The target is the molybdopterin synthase sulfur carrier subunit from Pseudomonadota.

Target sequence: MQTHKQIDVLYFASLAEQAGKDEERLSFDGDSLVALYQQLTERYNFRLAQHKIAVAINHEITDWDTPIQQGDIVAFIPPVAGG

Starting minibinder, 73 residues: PSIEELIEEIREIVELAKTGTKREIREYFDDILTLYAQVKAKAKEEGPPAKDLLKEARELVAEISSIMLAAQQ

Backbone model:
Amino acid sequence: MQTHKQIDVLYFASLAEQAGKDEERLSFDGDSLVALYQQLTERYNFRLAQHKIAVAINHEITDWDTPIQQGDIVAFIPPVAGG
Amino acid sequence: PSIEELIEEIREIVELAKTGTKREIREYFDDILTLYAQVKAKAKEEGPPAKDLLKEARELVAEISSIMLAAQQ
């Protein structure tokens, strides 16, 4: 059985603008932050590459290879413009 | 603490991060995210009056991301 996870995703700065929302709860198959970001990029036409984005799970900055677990809060936090 | 007090604490940590080591910036980022969660919870309780404050907090979170990215170079 595929592991369907319910997660919350938080969007900041330009990602929030492109998604049209600050957060959403979604069902995700798998545990990869890279795959999640790729899926959301396709959905919302995100323009930033993942290496420019800080990612956090449950209020703690983490690495892109950290597995997603059921109930996680995932935040994608890009830099501000004009830096 | 009020939303305003939480945001002031976030602002102070962002300023500290500007002269921090890579390790310190990452720790500051975690601290800011913990404070941001509190801001978000209080803004949800207060509703529309907190909208501009929540927006400011979100911009500060993005600012620490810029500081961390710059420190990686």
């Amino acid at each position: 059985m595929q592991t369907h996870k319910q997660i919350d995703v938080l969007y900041f700065a330009s990602l929030a603008e492109q998604a049209g929302k600050d957060e959403e709860r979604l069902s995700f198959d798998g545990d990869s932050l890279v795959a999640l970001y790729q899926q959301l990029t396709e959905r919302y036409n995100f323009r930033l590459a993942q290496h420019k984005i800080a990612v956090a799970i449950n209020h703690e900055i983490t690495d892109w290879d950290t597995p997603i677990q059921q109930g996680d809060i995932v935040a994608f936090i890009p830099p501000v413009a004009g830096g | 603490p009020s939303i305003e007090e939480l945001i002031e604490e976030i602002r102070e940590i962002v300023e500290l991060a500007k002269t921090g080591t890579k390790r310190e910036i990452r720790e500051y980022f975690d601290d800011i995210l913990t404070l941001y969660a509190q801001v978000k919870a209080k803004a949800k309780e207060e509703g529309p009056p907190a909208k501009d404050l929540l927006k400011e907090a979100r911009e500060l979170v993005a600012e620490i991301s810029s500081i961390m990215l710059a420190a990686q170079q």

Every structure and every effect on binding described here is computed rather than measured.

Our first design combines D30G and E63D, and it scores far below the start. In the starting model, binder Asp30, on helix 2, rests against the target's Glu60 and hydrogen-bonds to the backbone of target Ile61. Binder Glu63, on helix 3, only grazes target Val80. The variant cannot be placed on the target with confidence. Glycine removes an awkward pairing of negative charges, but it also has no side chain for hydrogen bonding and tends to loosen a helix. That makes it the likelier culprit, although we cannot separate the two mutations.

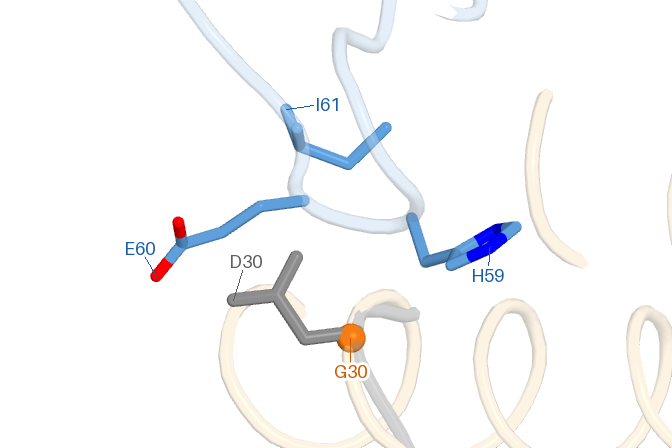
D30G laid onto the earlier pose near target His59, Glu60 and Ile61, with the old side chain gray, the new residue orange and the target's residues blue. Throughout, dashed lines are the polar contacts of just the one model drawn; a bond that most other predictions lack is treated as absent in the text.

Back on the starting sequence, we try D30Y with S65W, and predicted affinity falls sharply. Binder Ser65, on helix 3, normally sits against target Ile77 and hydrogen-bonds to its backbone. Tryptophan is probably too large for so close an approach, while tyrosine at position 30 is unlikely to reproduce aspartate's short reach to the target backbone. No reliable pose emerges, and either mutation could be responsible.

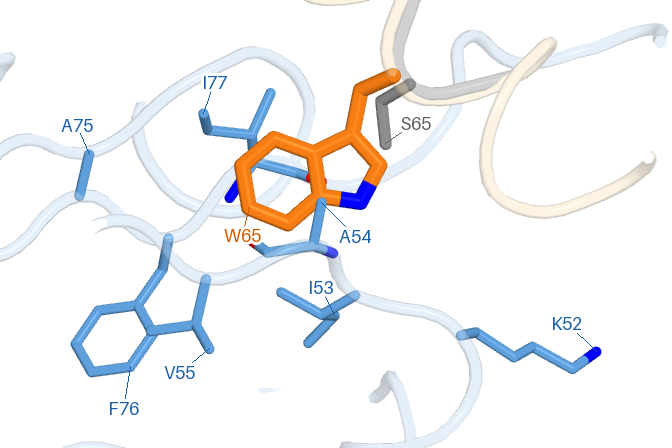
S65W laid onto the earlier pose, beside target residues including Ala54, Phe76 and Ile77.

Next come F29L and S66G, a pair predicted to be very harmful. The binder's Phe29, on helix 2, covers a hydrophobic patch formed by the target's Ala54, Ile61 and Ile77. Binder Ser66 touches target Pro79 and hydrogen-bonds to the backbone of Val80. The variant's placement is uncertain, but we can infer that leucine covers less of the patch and that glycine gives up the serine's bond.

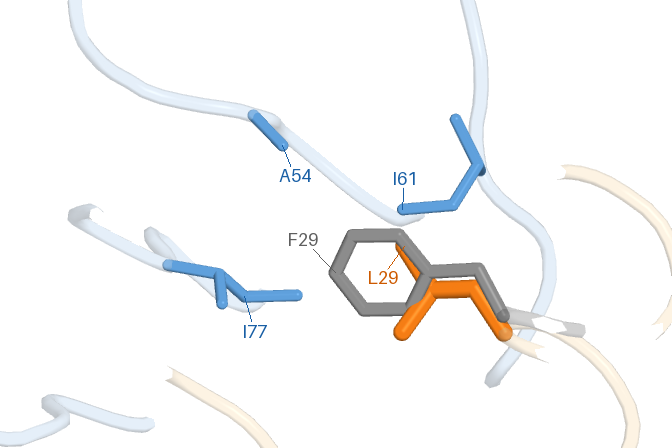
F29L with target Ala54, Ile61 and Ile77.

With A62L alone, the design scores far below the start. This alanine on binder helix 3 just brushes target Ala13 and the stretch from Ile77 to Val80. Leucine makes fuller contact with target Ala13, Pro78 and Val80. Binder Ser65 even gains a hydrogen bond to the backbone of target Pro78, and binder Met68 reaches target Ile61. So the contacts do not explain the loss, though the larger side chain may strain a close fit.

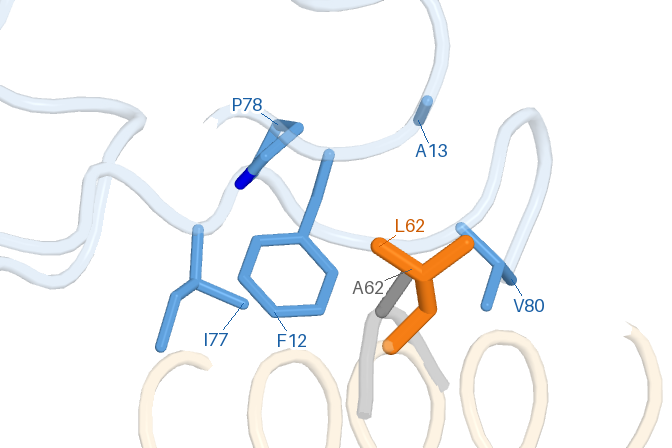
A62L among target Phe12, Ala13, Ile77, Pro78 and Val80.

Now take L54K, with which predicted affinity rises. Position 54 is on binder helix 3, and neither leucine nor lysine holds a steady contact with the target there, so no direct interaction accounts for the gain. Lysine may suit a solvent-facing position better, or its charge may complement acidic target residues from a distance. We carry L54K forward, and this becomes the best design so far.

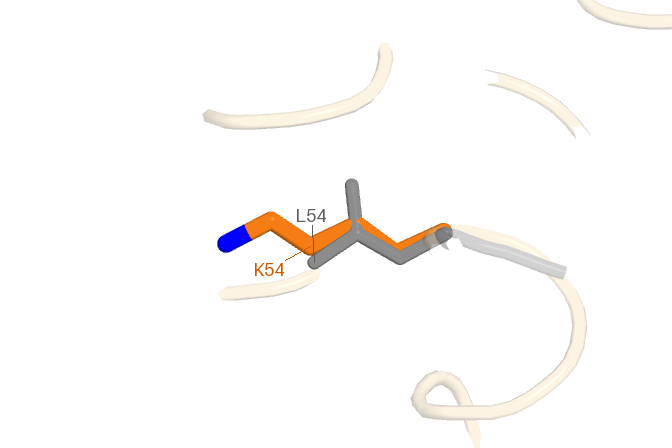
L54K on the binder, with no target residue near enough to be drawn.

On that background we make F29Y, which is predicted to be very harmful. Tyrosine keeps the ring that lies on target Ala54, Ile61 and Ile77 and adds only a hydroxyl, yet the binder no longer finds a convincing pose. The patch probably offers that polar group neither room nor a hydrogen-bonding partner.

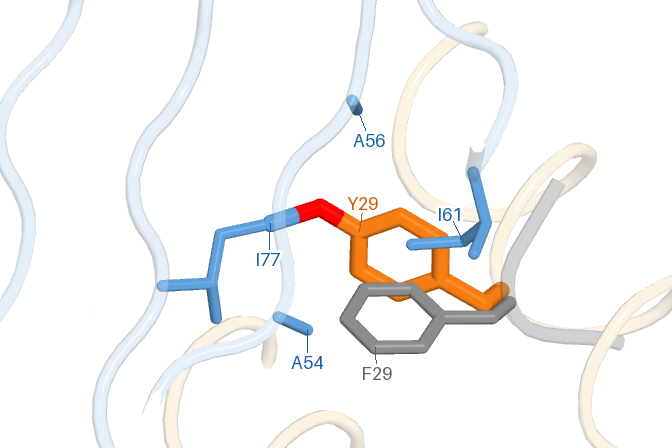
F29Y facing target Ala54, Ala56, Ile61 and Ile77.

Pairing E27Q with F29L gives a design that scores far below the best so far. Binder position 27 has no lasting contact with the target as either glutamate or glutamine. At position 29, leucine still touches target Ile61 but loses Ala54 and Ile77. The binder's Arg26 and Arg58 also lose their hydrogen bonds to the target backbone, at Ile61 and Tyr11 respectively. An underfilled patch may unsettle the wider interface, although E27Q could contribute too.

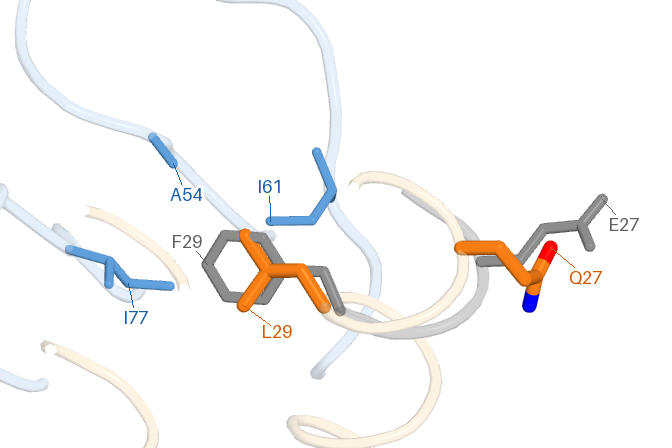
F29L and E27Q, shown with target Ala54, Ile61 and Ile77.

What about K40V? Predicted affinity falls steeply. Lys40, on binder helix 2, forms a salt bridge with Glu23 on a target strand. Valine is short and uncharged, so it cannot replace that interaction, and its branched shape is less comfortable in a helix. Both effects may help explain why the model has no dependable placement for this variant.

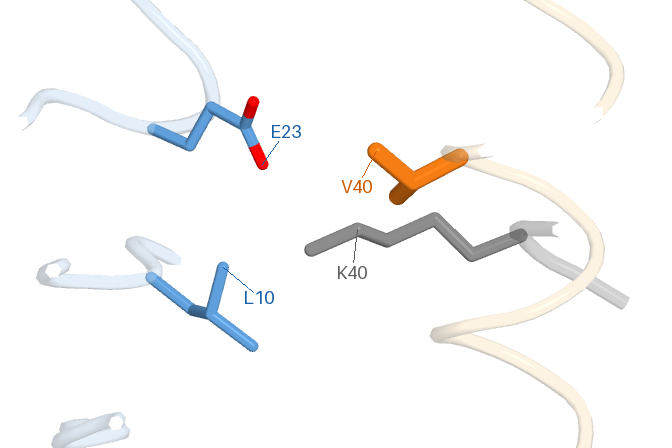
K40V near target Leu10 and Glu23.

The mutation Y36F is predicted to be harmless, scoring about level with the best design so far. Either ring, projecting from binder helix 2, lies against target Phe12. This suggests that the ring supplies the contact and the hydroxyl adds little. With no clear gain, we keep Tyr36.

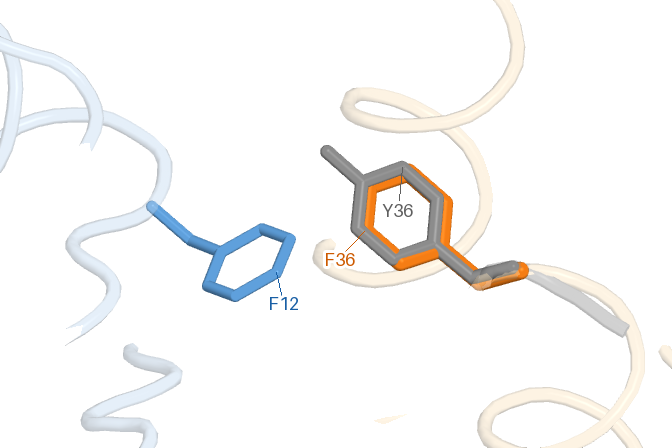
Y36F beside target Phe12.

We return to position 29 with F29N, and the design scores far below the best so far. Asparagine puts a small polar amide where phenylalanine spans target Ala54, Ile61 and Ile77, and the complex becomes poorly defined. As with tyrosine, polarity seems ill suited to this patch, and here the broad surface of the ring is gone as well.

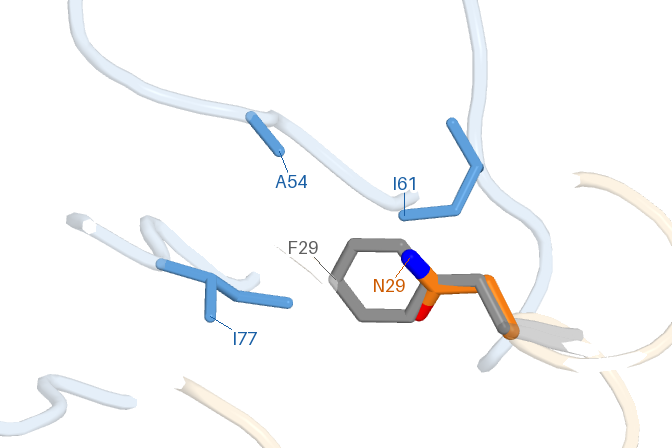
F29N opposite target Ala54, Ile61 and Ile77.

With R26Y, predicted affinity falls a long way. In the best design so far, Arg26 on binder helix 2 leans on target Ile61, hydrogen-bonds to its backbone and forms a salt bridge with target Asp63. Tyrosine can offer packing surface, but it lacks arginine's charge and flexible reach. No trustworthy pose results, plausibly because this site calls for those properties together.

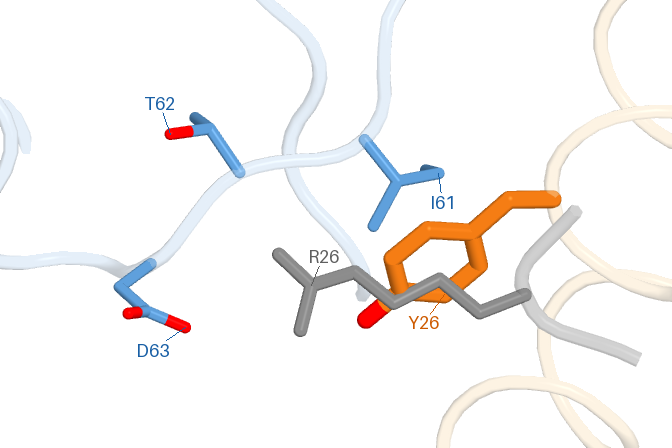
R26Y alongside target Ile61, Thr62 and Asp63.

The next design joins F29L to D30N and scores far below the best so far. Binder Asn30 does what aspartate does, touching target Glu60 and bonding to the backbone of Ile61. Binder Leu29, however, again reaches only Ile61 of the target's patch. Elsewhere, binder Arg58 loses its bond to the backbone of target Tyr11, and binder Met68 leaves target Ala54. A new salt bridge from binder Lys54 to target Asp22 does not make up the difference. The contacts point toward the leucine, though it is not tested alone.

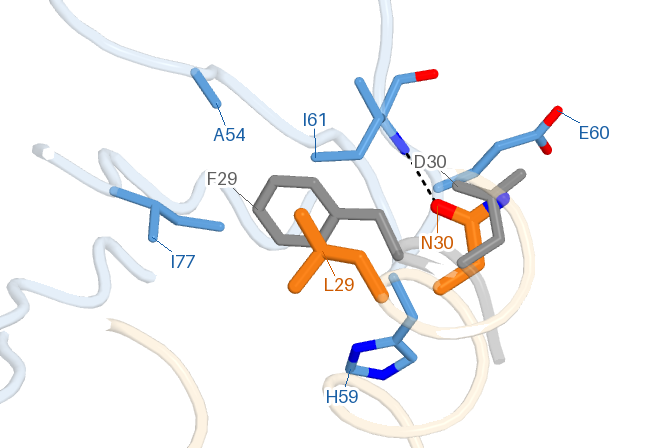
D30N and F29L with target Ala54, His59, Glu60, Ile61 and Ile77.

On its own, S65Q is predicted to be very harmful. Glutamine can form hydrogen bonds, but it is considerably longer than the serine that tucks against target Ile77 and bonds to its backbone. The binder's position becomes uncertain, as it does in the design containing Trp65. Polarity alone appears insufficient here, and the side chain probably has to be small.

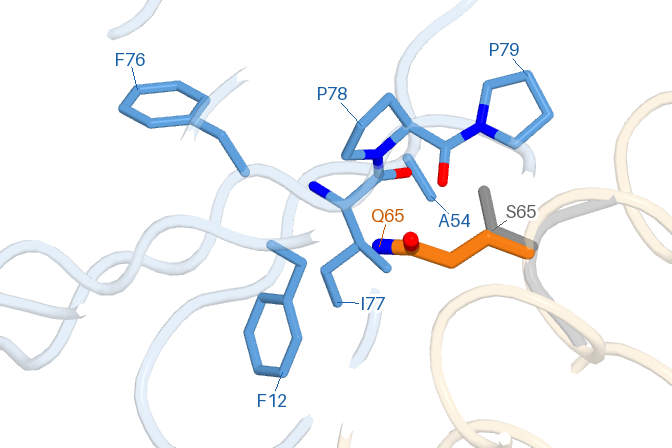
S65Q laid onto the earlier pose, with target Phe12, Ala54 and Phe76 through Pro79.

When we make L33S, predicted affinity falls sharply. Binder Leu33 lies one helical turn from Phe29 and nestles against target His59, Ile61 and Ile77, sharing both isoleucines with that ring. Serine would likely leave a gap and put a hydroxyl against nonpolar surface, and the variant has no well-defined pose.

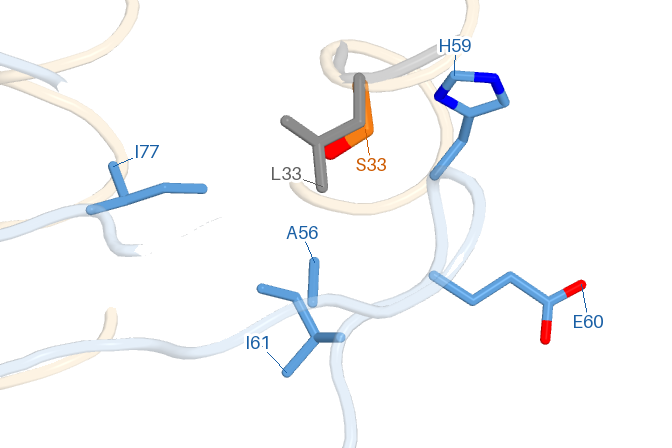
L33S laid onto the earlier pose, near target Ala56, His59, Glu60, Ile61 and Ile77.

Together, V61Y and S66V score far below the best design so far. Binder Val61, on helix 3, fits against target Phe12 and Ile77, where tyrosine may be too bulky. At binder position 66, beside target Pro79, valine has no hydroxyl to offer the backbone of Val80. Without a credible model of the complex or either single mutation, we cannot say which matters more.

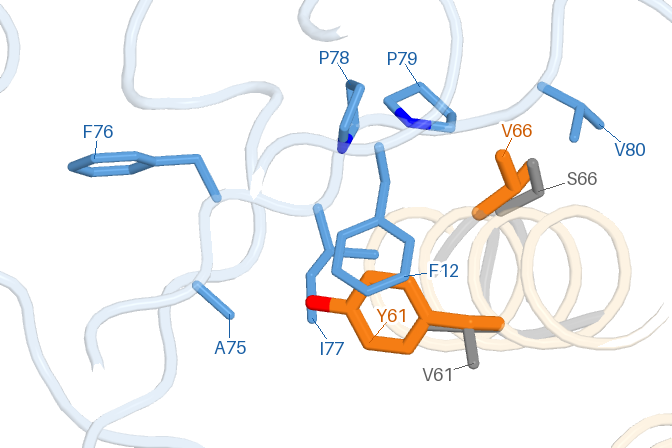
V61Y and S66V laid onto the earlier pose, with target Phe12 and Ala75 through Val80.

The combination of A62D and L69Y is predicted to be very harmful. Where binder Ala62 makes only glancing contact, aspartate presses on target Ala13 and hydrogen-bonds to its backbone. Binder Leu69, on helix 3, touches target Pro79; tyrosine adds target Ala54, Ile77 and Pro78, plus a bond to the backbone of Lys52. But the whole binder shifts. Its Arg26 leaves target Ile61 for His59 and a salt bridge with Glu60, and its Phe29 loses target Ala54. The new contacts seem to come at the expense of a more favorable arrangement along helix 2.

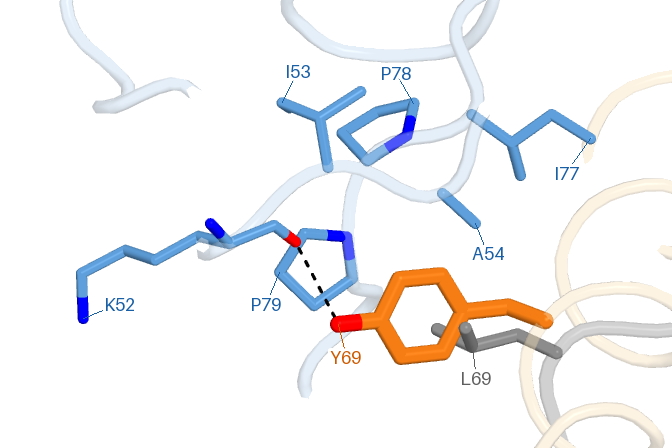
L69Y with the old binder laid onto the new pose, near target Lys52 through Ala54 and Ile77 through Pro79.

With M68R, predicted affinity falls by a wide margin. Met68, on binder helix 3, rests on target Ala54, part of the patch that binder Phe29 also covers. Arginine is long and flexible too, but bringing its charge onto that nonpolar surface is probably costly. The variant cannot be positioned reliably.

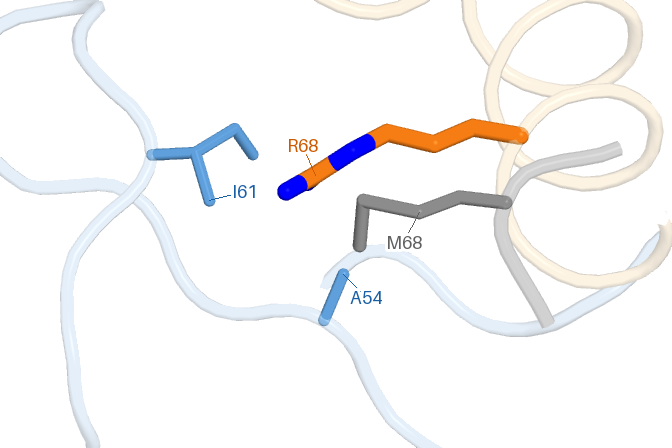
M68R next to target Ala54 and Ile61.

Now we combine I13L with D30N, and this design scores above the best so far. Position 13, on binder helix 1, has no steady target contact before or after. Binder Asn30 keeps the contact with target Glu60 and the hydrogen bond to the backbone of Ile61. A reasonable inference is that the neutral amide preserves the bond without putting a negative charge beside a glutamate. Leu13 might also help the binder's own packing, so the credit belongs to the pair, and we keep both.

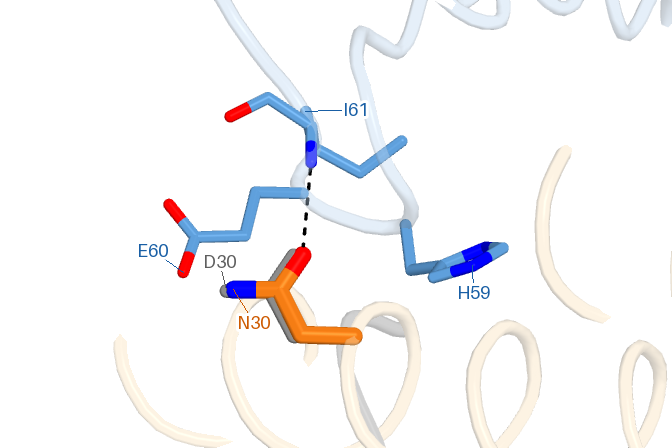
D30N beside target His59, Glu60 and Ile61.

The best design overall therefore carries I13L, D30N and L54K. It scores far above the start, and its interface is predicted with confidence.

Final sequence: PSIEELIEEIRELVELAKTGTKREIREYFNDILTLYAQVKAKAKEEGPPAKDLKKEARELVAEISSIMLAAQQ

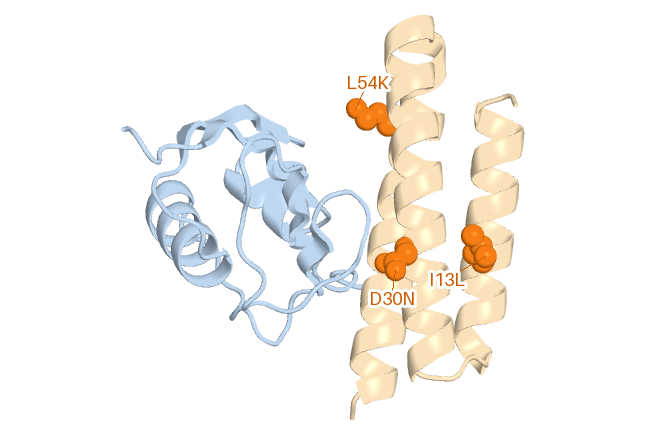
The whole final complex, with the target pale blue, the binder pale orange and the side chains that differ from the start as orange spheres.

So what does this target want from a binder? The predictions favor close hydrophobic cover of its Ala54, Ile61 and Ile77, supplied by binder Phe29, Leu33 and Met68. Position 29 looks especially demanding, since every design that replaces its phenylalanine scores far lower. Binder Val61 and an aromatic ring at position 36, either tyrosine or phenylalanine, extend that cover to target Phe12.

Around this center, the models favor hydrogen bonds to the target's backbone: from binder Arg26 and Asn30 to Ile61, from Arg58 to Tyr11, from Ser65 to Ile77 and from Ser66 to Val80. They also favor complementary charge, with binder Arg26, Lys40 and Arg58 meeting target Asp63, Glu23 and Asp22, respectively. Lysine is preferred to leucine at binder position 54, and neutral Asn30 is favored in company with Leu13.

The predictions argue against polar or charged groups on the hydrophobic patch, against removing the positive side chains at binder positions 26 and 40, and against bulk at binder positions 62 and 65, where alanine and serine fit. On this target, a larger side chain can add contacts and still lower the predicted affinity.